Substitutions in a nanobody against the toxin RelE

The target is the addiction module toxin RelE from Campylobacterales.

Target sequence: MIYELSVKEEVENDLSKLSFSQRLLVFKQFKKIQKSPELGQLLGNKSGLNLSGYRKMYVDKKKIRIVYHIIEERIVVEVVAVGKRNDMEVYKKASERR

Starting nanobody, numbered sequentially along the chain: EVQLVESGGGLVQPGGSLRLSCAASGFTFSTYTMGWFRQAPGQEREFVALIMKKEGIADYSDSARGRFTISRDNAKNTVYLQMNSLKPEDTGVYFCAASSLRYALYPSQYDYWGQGTQVTVSS

This is the structural model for those sequences.
Amino acid sequence: MIYELSVKEEVENDLSKLSFSQRLLVFKQFKKIQKSPELGQLLGNKSGLNLSGYRKMYVDKKKIRIVYHIIEERIVVEVVAVGKRNDMEVYKKASERR
Amino acid sequence: EVQLVESGGGLVQPGGSLRLSCAASGFTFSTYTMGWFRQAPGQEREFVALIMKKEGIADYSDSARGRFTISRDNAKNTVYLQMNSLKPEDTGVYFCAASSLRYALYPSQYDYWGQGTQVTVSS
Repeated sequence: MIYELSVKEEVENDLSKLSFSQRLLVFKQFKKIQKSPELGQLLGNKSGLNLSGYRKMYVDKKKIRIVYHIIEERIVVEVVAVGKRNDMEVYKKASERR
Repeated sequence: EVQLVESGGGLVQPGGSLRLSCAASGFTFSTYTMGWFRQAPGQEREFVALIMKKEGIADYSDSARGRFTISRDNAKNTVYLQMNSLKPEDTGVYFCAASSLRYALYPSQYDYWGQGTQVTVSS
């Protein structure tokens, strides 16, 4: 089963901050997320940021994090944030965009 | 009424280049993802490239990556496909399409379609 991919508007800006090669890796990971969304690591609360039910996957040797969630009743995965792993900002952005 | 009108197709030799254009009207161009698809005789339409709404972020099929470049000019309501290093397997009808979704790889996800322009790469 292949899930439909939805991308939040704010993620366009997230992607614009990445290099061309990093965006390529992110888009390849989007295809994997559509095929096997359950493989992403489940998130929970992160220092007051409630991300319960959200998942993450990495690209670029774990330098880039993709945060998404599954909308099972619609067979949709929604990407809510993309950013560098060393930056809690990706979790903060994801929590704000819920 | 929405119109997408492709142009720039033609006959080229292998290794050649073509630049396709797609002029859009009847909708707010800057709020749509634009895509290019192609179809060889007897085959399904296949994804070639897309370019997202505002930031112009692009993605490509594996066969197009590195050879094709999608771009858009929101002031002219036009999307382009620069095709370099063309191969016989690139032969087909190329369709411009528009989607309200931000990321769309499948034909069923596109709301509006052009009539297509023929690209022929003869060996």

All structures and changes in binding described here are computed predictions, not experimental observations.

1. The first round makes the substitution Y103M in the binder's CDR3: by prediction, probably a much worse binder. Y103 rests against a hydrophobic patch formed by the target's L5, F27 and F30, and with methionine the nanobody has no reliable modelled position. A thin, flexible chain seems a poor stand-in for a broad aromatic ring. The starting design stays.

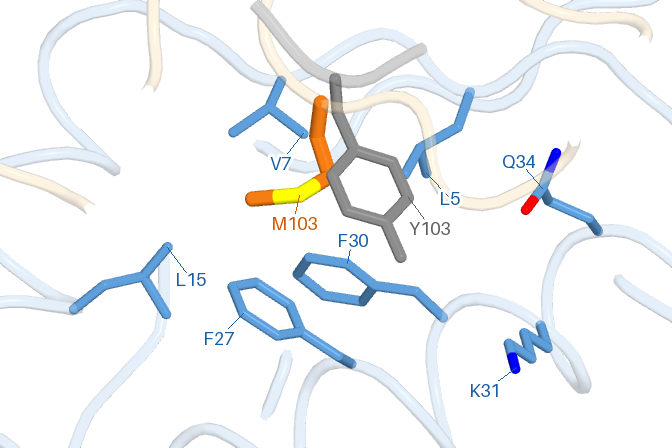
Y103M with target residues L5, V7, L15, F27, F30, K31 and Q34, showing the old side chain in gray, the new one in orange and the target's residues in blue. Here and below, any dashes link polar atoms that lie close in one sampled model; the discussion ignores those that don't recur across predictions.

2. After K53N in CDR2 and L105V in CDR3, the modelled interface is plausibly as stable as before. Binder residue 53 only grazes the target's E12, whether lysine or asparagine, and the shorter valine gives up leucine's contact with target K31. The binder's D59 loses its salt bridge to that same lysine, while its G56 gains a backbone hydrogen bond to target E12. These shifts may offset one another, and neither substitution is kept.

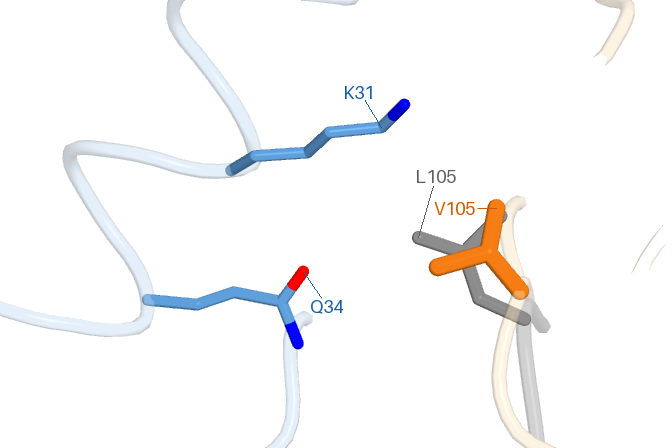
L105V beside the target's K31 and Q34.

3. The I57N variant's predicted binding falls far below that of the starting design. In CDR2, I57 nestles among the target's L15, S16, R23 and F27, whereas the asparagine variant cannot be placed with confidence. A polar amide probably gives up water here without finding good partners in return. Isoleucine stays.

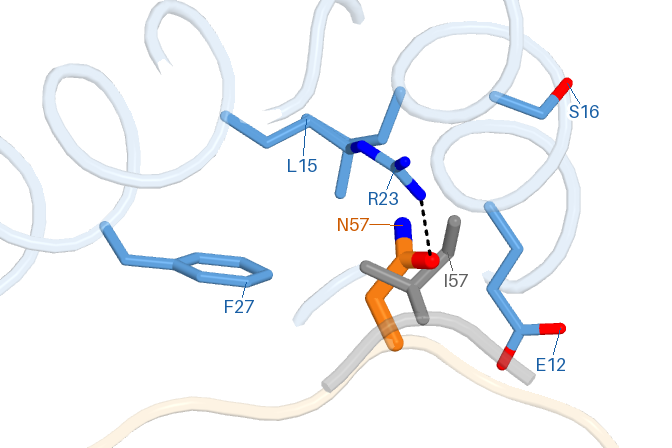
I57N among the target's E12, L15, S16, R23 and F27.

4. Next is L101R in CDR3: probably a better binder, according to the prediction. Leucine hardly reaches the target's E4, but arginine forms a salt bridge with it. A long, polar side chain appears to suit this acidic neighbor better than a hydrophobic one does. The L101R variant becomes the best design so far.

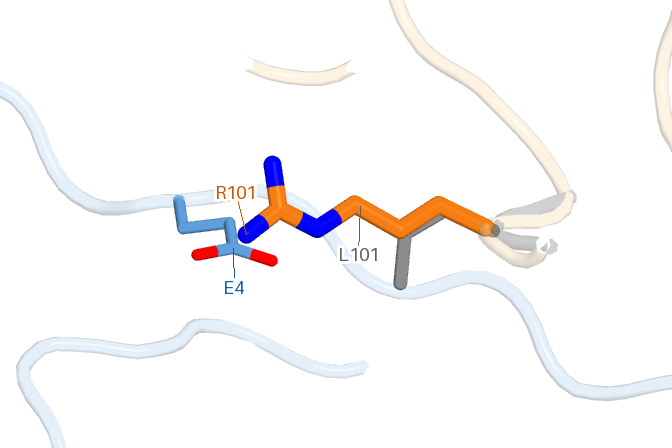
L101R beside the target's E4.

5. With K54F in CDR2, the computed interface is plausibly far less stable. K54 lies against the target's E9, forms a salt bridge with it and makes a backbone hydrogen bond to target E12. No dependable pose emerges with phenylalanine, whose bulky, uncharged ring is presumably ill matched to these carboxylates. The substitution is dropped.

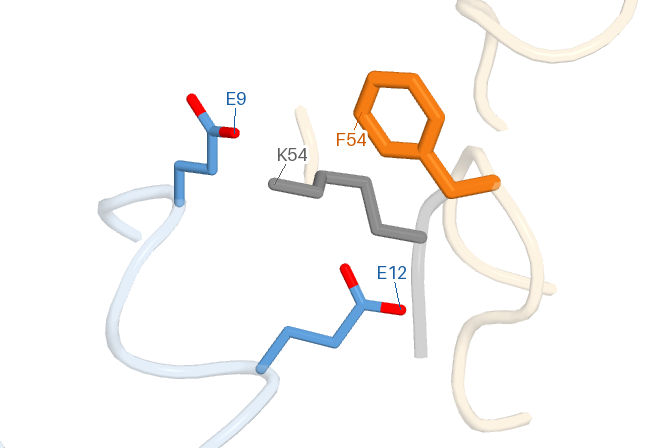
K54F with the target's E9 and E12.

6. The R101Q variant's expected binding parallels that of the best design so far. Glutamine only brushes target E4, so that salt bridge goes, as do the bridge from binder K54 to target E9 and the contacts of binder E55 with target E12. The contacts do not explain why this costs so little. The gain in round 4 may owe as much to replacing leucine with a polar residue as to pairing charges. R101 is retained.

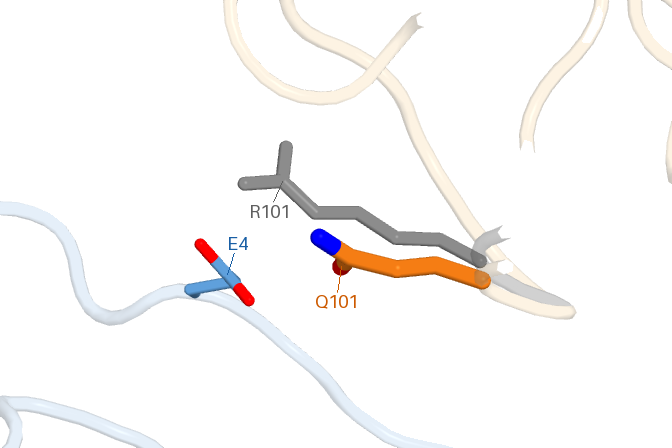
R101Q beside the target's E4.

7. This round pairs E55L in CDR2 with R102Y in CDR3: probably a neutral change in predicted binding. L55 keeps the backbone hydrogen bond and packing with target E12 and also touches target N13. R102 lies along the target's V7, K8, E9 and E12, with a hydrogen bond to the V7 backbone and a salt bridge to E12; tyrosine keeps only the E9 contact. New contacts may compensate, from binder G56 and I57 to target E12 and from binder Y106 to target Q34. The two substitutions' effects cannot be separated, and neither is carried forward.

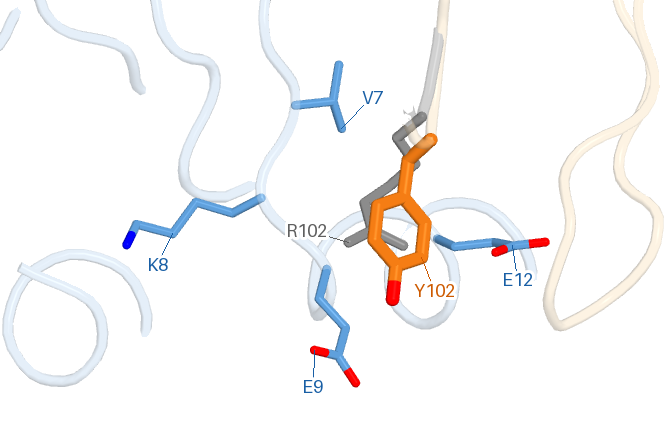
R102Y with the target's V7, K8, E9 and E12.

8. After R102E, the modelled interface is plausibly about as stable as before. Arginine's contacts disappear and the nanobody adopts a different pose, in which glutamate merely skims the target's L5, K31 and Q34. The tie therefore does not show that an acid fits the site arginine occupies. The best design so far is unchanged.

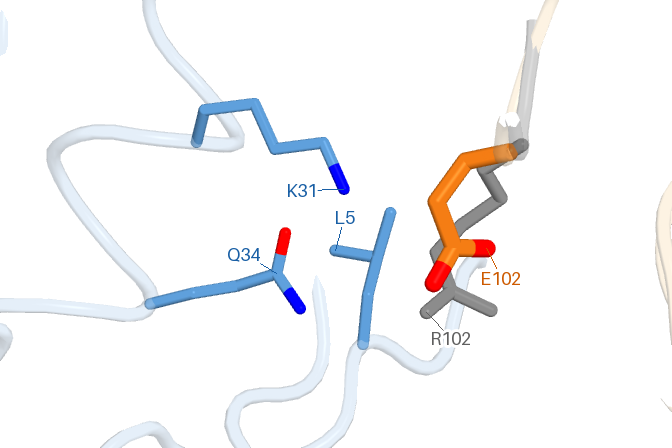
R102E near the target's L5, K31 and Q34, with the old binder laid onto the new pose.

9. In predicted binding, the I57S variant trails the best design so far by a wide margin. Isoleucine's packing against the target's L15, S16, R23 and F27 gives way to an uncertain placement of the nanobody. Serine is small and, like asparagine, polar, so both results suggest a need for hydrophobic bulk. I57 stays.

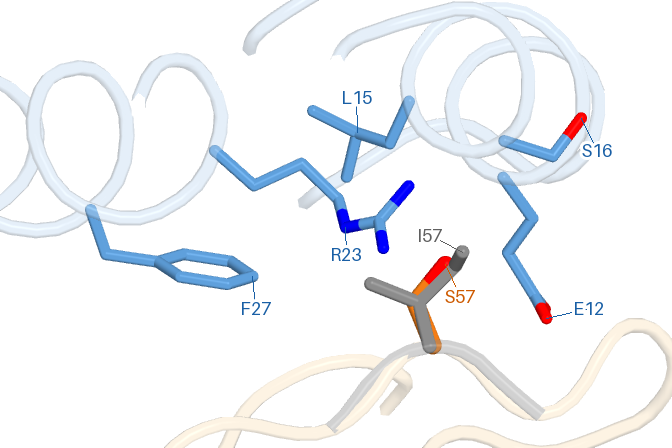
I57S among the target's E12, L15, S16, R23 and F27, with the variant laid onto the earlier design's pose.

10. Next is Y103L: probably a far worse binder, as computed. In the best design so far, tyrosine covers the target's L5, V7, F27 and F30, while the leucine variant yields no trustworthy pose. Taken with methionine, this implies that hydrophobicity alone is insufficient and that the ring's size or flat shape matters. Tyrosine is retained.

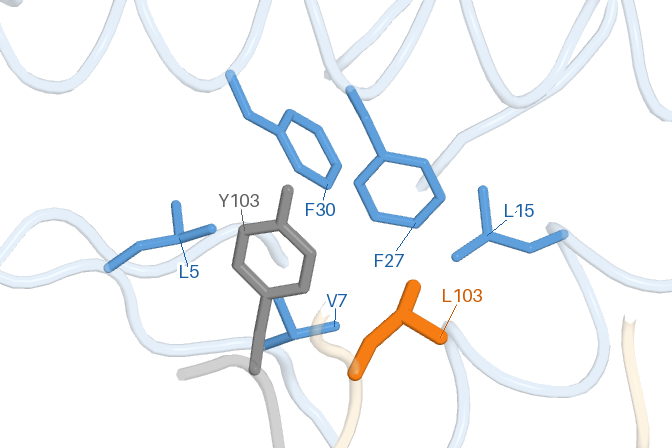
Y103L with the target's L5, V7, L15, F27 and F30.

11. Following K53D, the predicted interface is plausibly much less stable. K53 has only a glancing contact with target E12, yet the aspartate variant cannot be positioned reliably, so lost contacts are an unlikely cause. Since neutral asparagine is tolerated in round 2, the likelier trouble is a negative charge brought near the target's E9 and E12. Lysine stays.

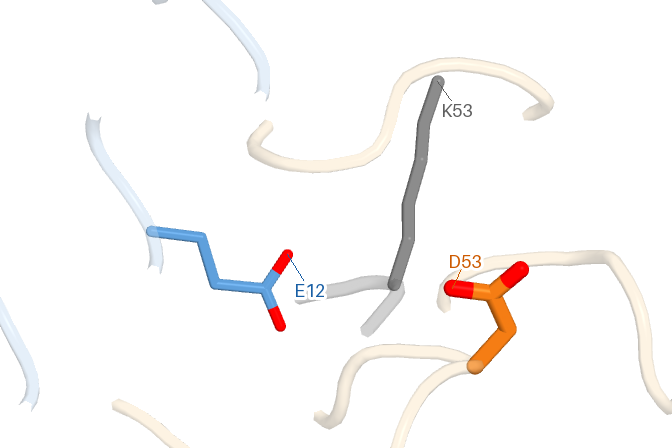
K53D beside the target's E12.

12. The R102L variant far outperforms the best design so far in predicted binding. Leucine gives up the salt bridge to target E12 and the hydrogen bond to the target's V7 backbone, and settles against the target's E9, V11 and E12. It probably suits the nonpolar surface offered by the valine and the glutamates' carbon stems. Meanwhile the salt bridge to target E9 passes from binder K54 to K53, and binder Y106 gains packing and a hydrogen bond with target Q34. R102L is carried forward alongside L101R.

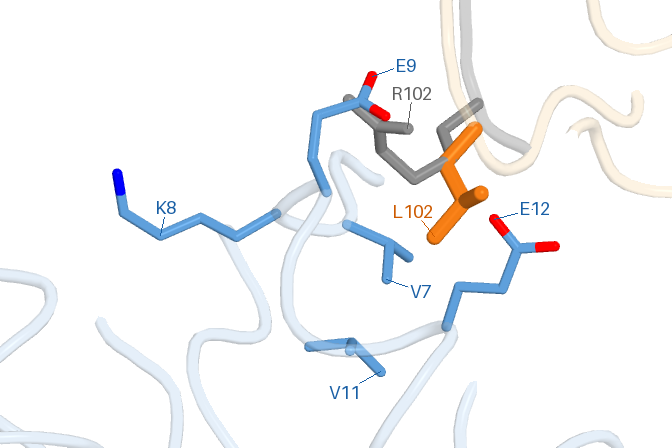
R102L with the target's V7, K8, E9, V11 and E12.

13. This round tries L102Q: by prediction, probably a much worse binder. The pose changes, and glutamine lies against target L5 instead of the target's E9, V11 and E12. Because glutamine is close to leucine in size but polar, the result supports the idea that leucine's advantage is nonpolar packing. L102 stays.

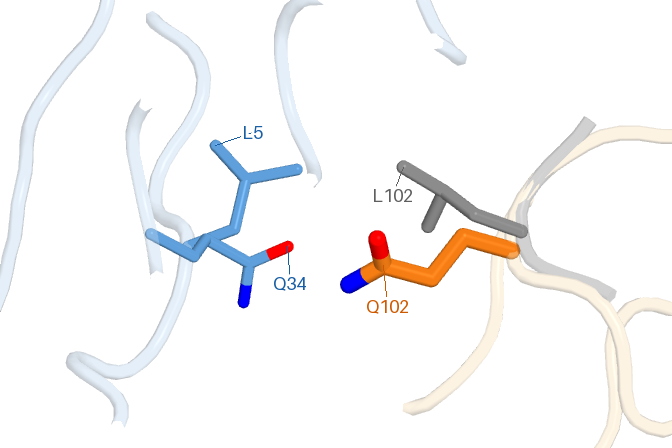
L102Q near the target's L5 and Q34, with the old binder laid onto the new pose.

14. With E55T in CDR2 and Y106N in CDR3, the modelled interface is plausibly more stable. Threonine keeps the backbone hydrogen bond and packing with target E12 and adds a further hydrogen bond to it, while losing touch with target S16. N106 gives up tyrosine's contacts with target Q34, and binder K54 now leans on target E12. Exchanging an acid for a hydroxyl beside that glutamate could ease repulsion, but neither substitution is tested alone, so the credit belongs to the pair. Both are kept.

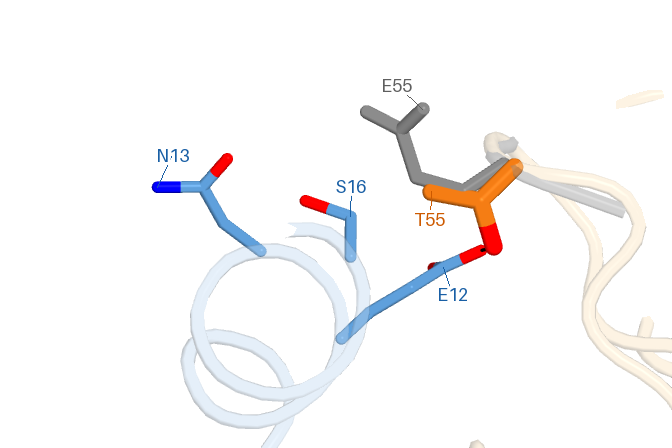
E55T with the target's E12, N13 and S16.

15. The Q109N variant's computed binding is about level with that of the best design so far. In CDR3, Q109 hydrogen bonds to the backbone of target L5, and the shorter asparagine bonds to target E4 instead. This looks like an even exchange of polar contacts, and Q109 is retained.

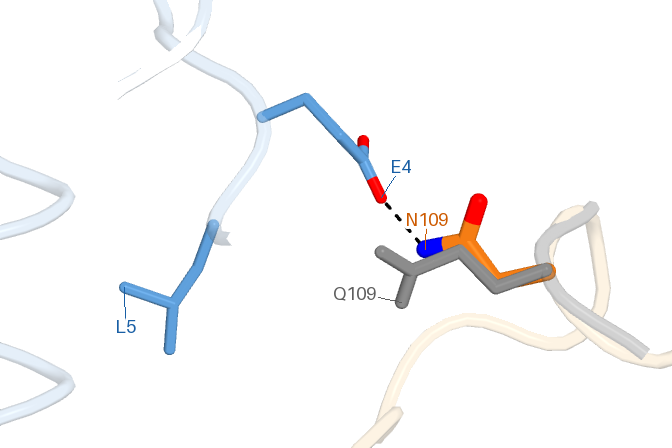
Q109N beside the target's E4 and L5.

16. Next is D59L in CDR2: probably a neutral change, by prediction. Aspartate and leucine both rest on the target's F27. Elsewhere, binder L102 gains contact with target V7, while binder Q109 loses its hydrogen bond to the target's L5 backbone. A more hydrophobic residue seems to bring no net benefit here, and D59 stays.

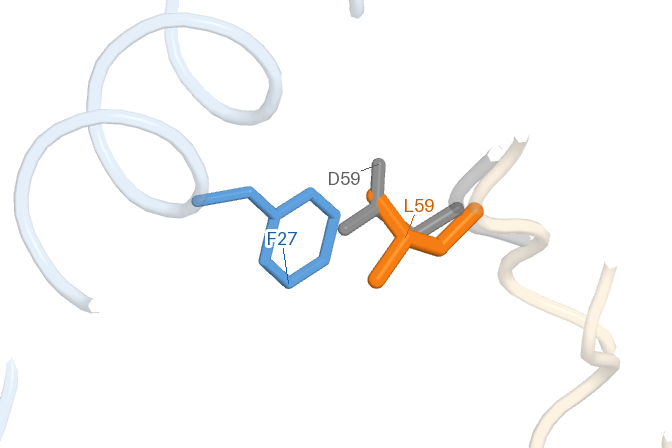
D59L beside the target's F27.

The best design overall is the one from round 14, which carries E55T, L101R, R102L and Y106N. It is predicted to bind far better than the starting nanobody, and its interface is modelled with confidence.

Final sequence: EVQLVESGGGLVQPGGSLRLSCAASGFTFSTYTMGWFRQAPGQEREFVALIMKKTGIADYSDSARGRFTISRDNAKNTVYLQMNSLKPEDTGVYFCAASSRLYALNPSQYDYWGQGTQVTVSS

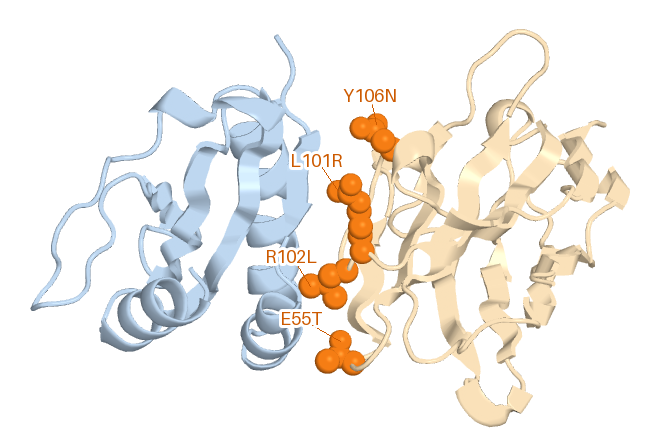
The whole final complex, with the target in pale blue, the binder in pale orange and the side chains that differ from the start as orange spheres.

Against this target, the predictions favor a binder anchored by nonpolar packing at positions 57, 102 and 103. They prefer the aromatic Y103 over the target's L5, V7, F27 and F30, and the branched I57 against the target's L15, S16, R23 and F27. At 102 they prefer leucine against the target's E9, V11 and E12, even though arginine there can form a salt bridge. Binder M52 also lies against the target's E12, L15 and F27, but its importance is untested.

Around that core, the predictions favor side chains compatible with the target's acids. Lysines at binder positions 53 and 54 face the target's E9 and E12, and a long polar residue at 101, arginine or glutamine, suits target E4. Threonine at binder position 55 is favored in combination with asparagine at 106, while positions 59, 105 and 109 tolerate the alternatives tried. The changes to avoid in the binder, as modelled, are non-aromatic replacements at 103, small polar residues at 57, an acid at 53, phenylalanine at 54 and a polar replacement for L102.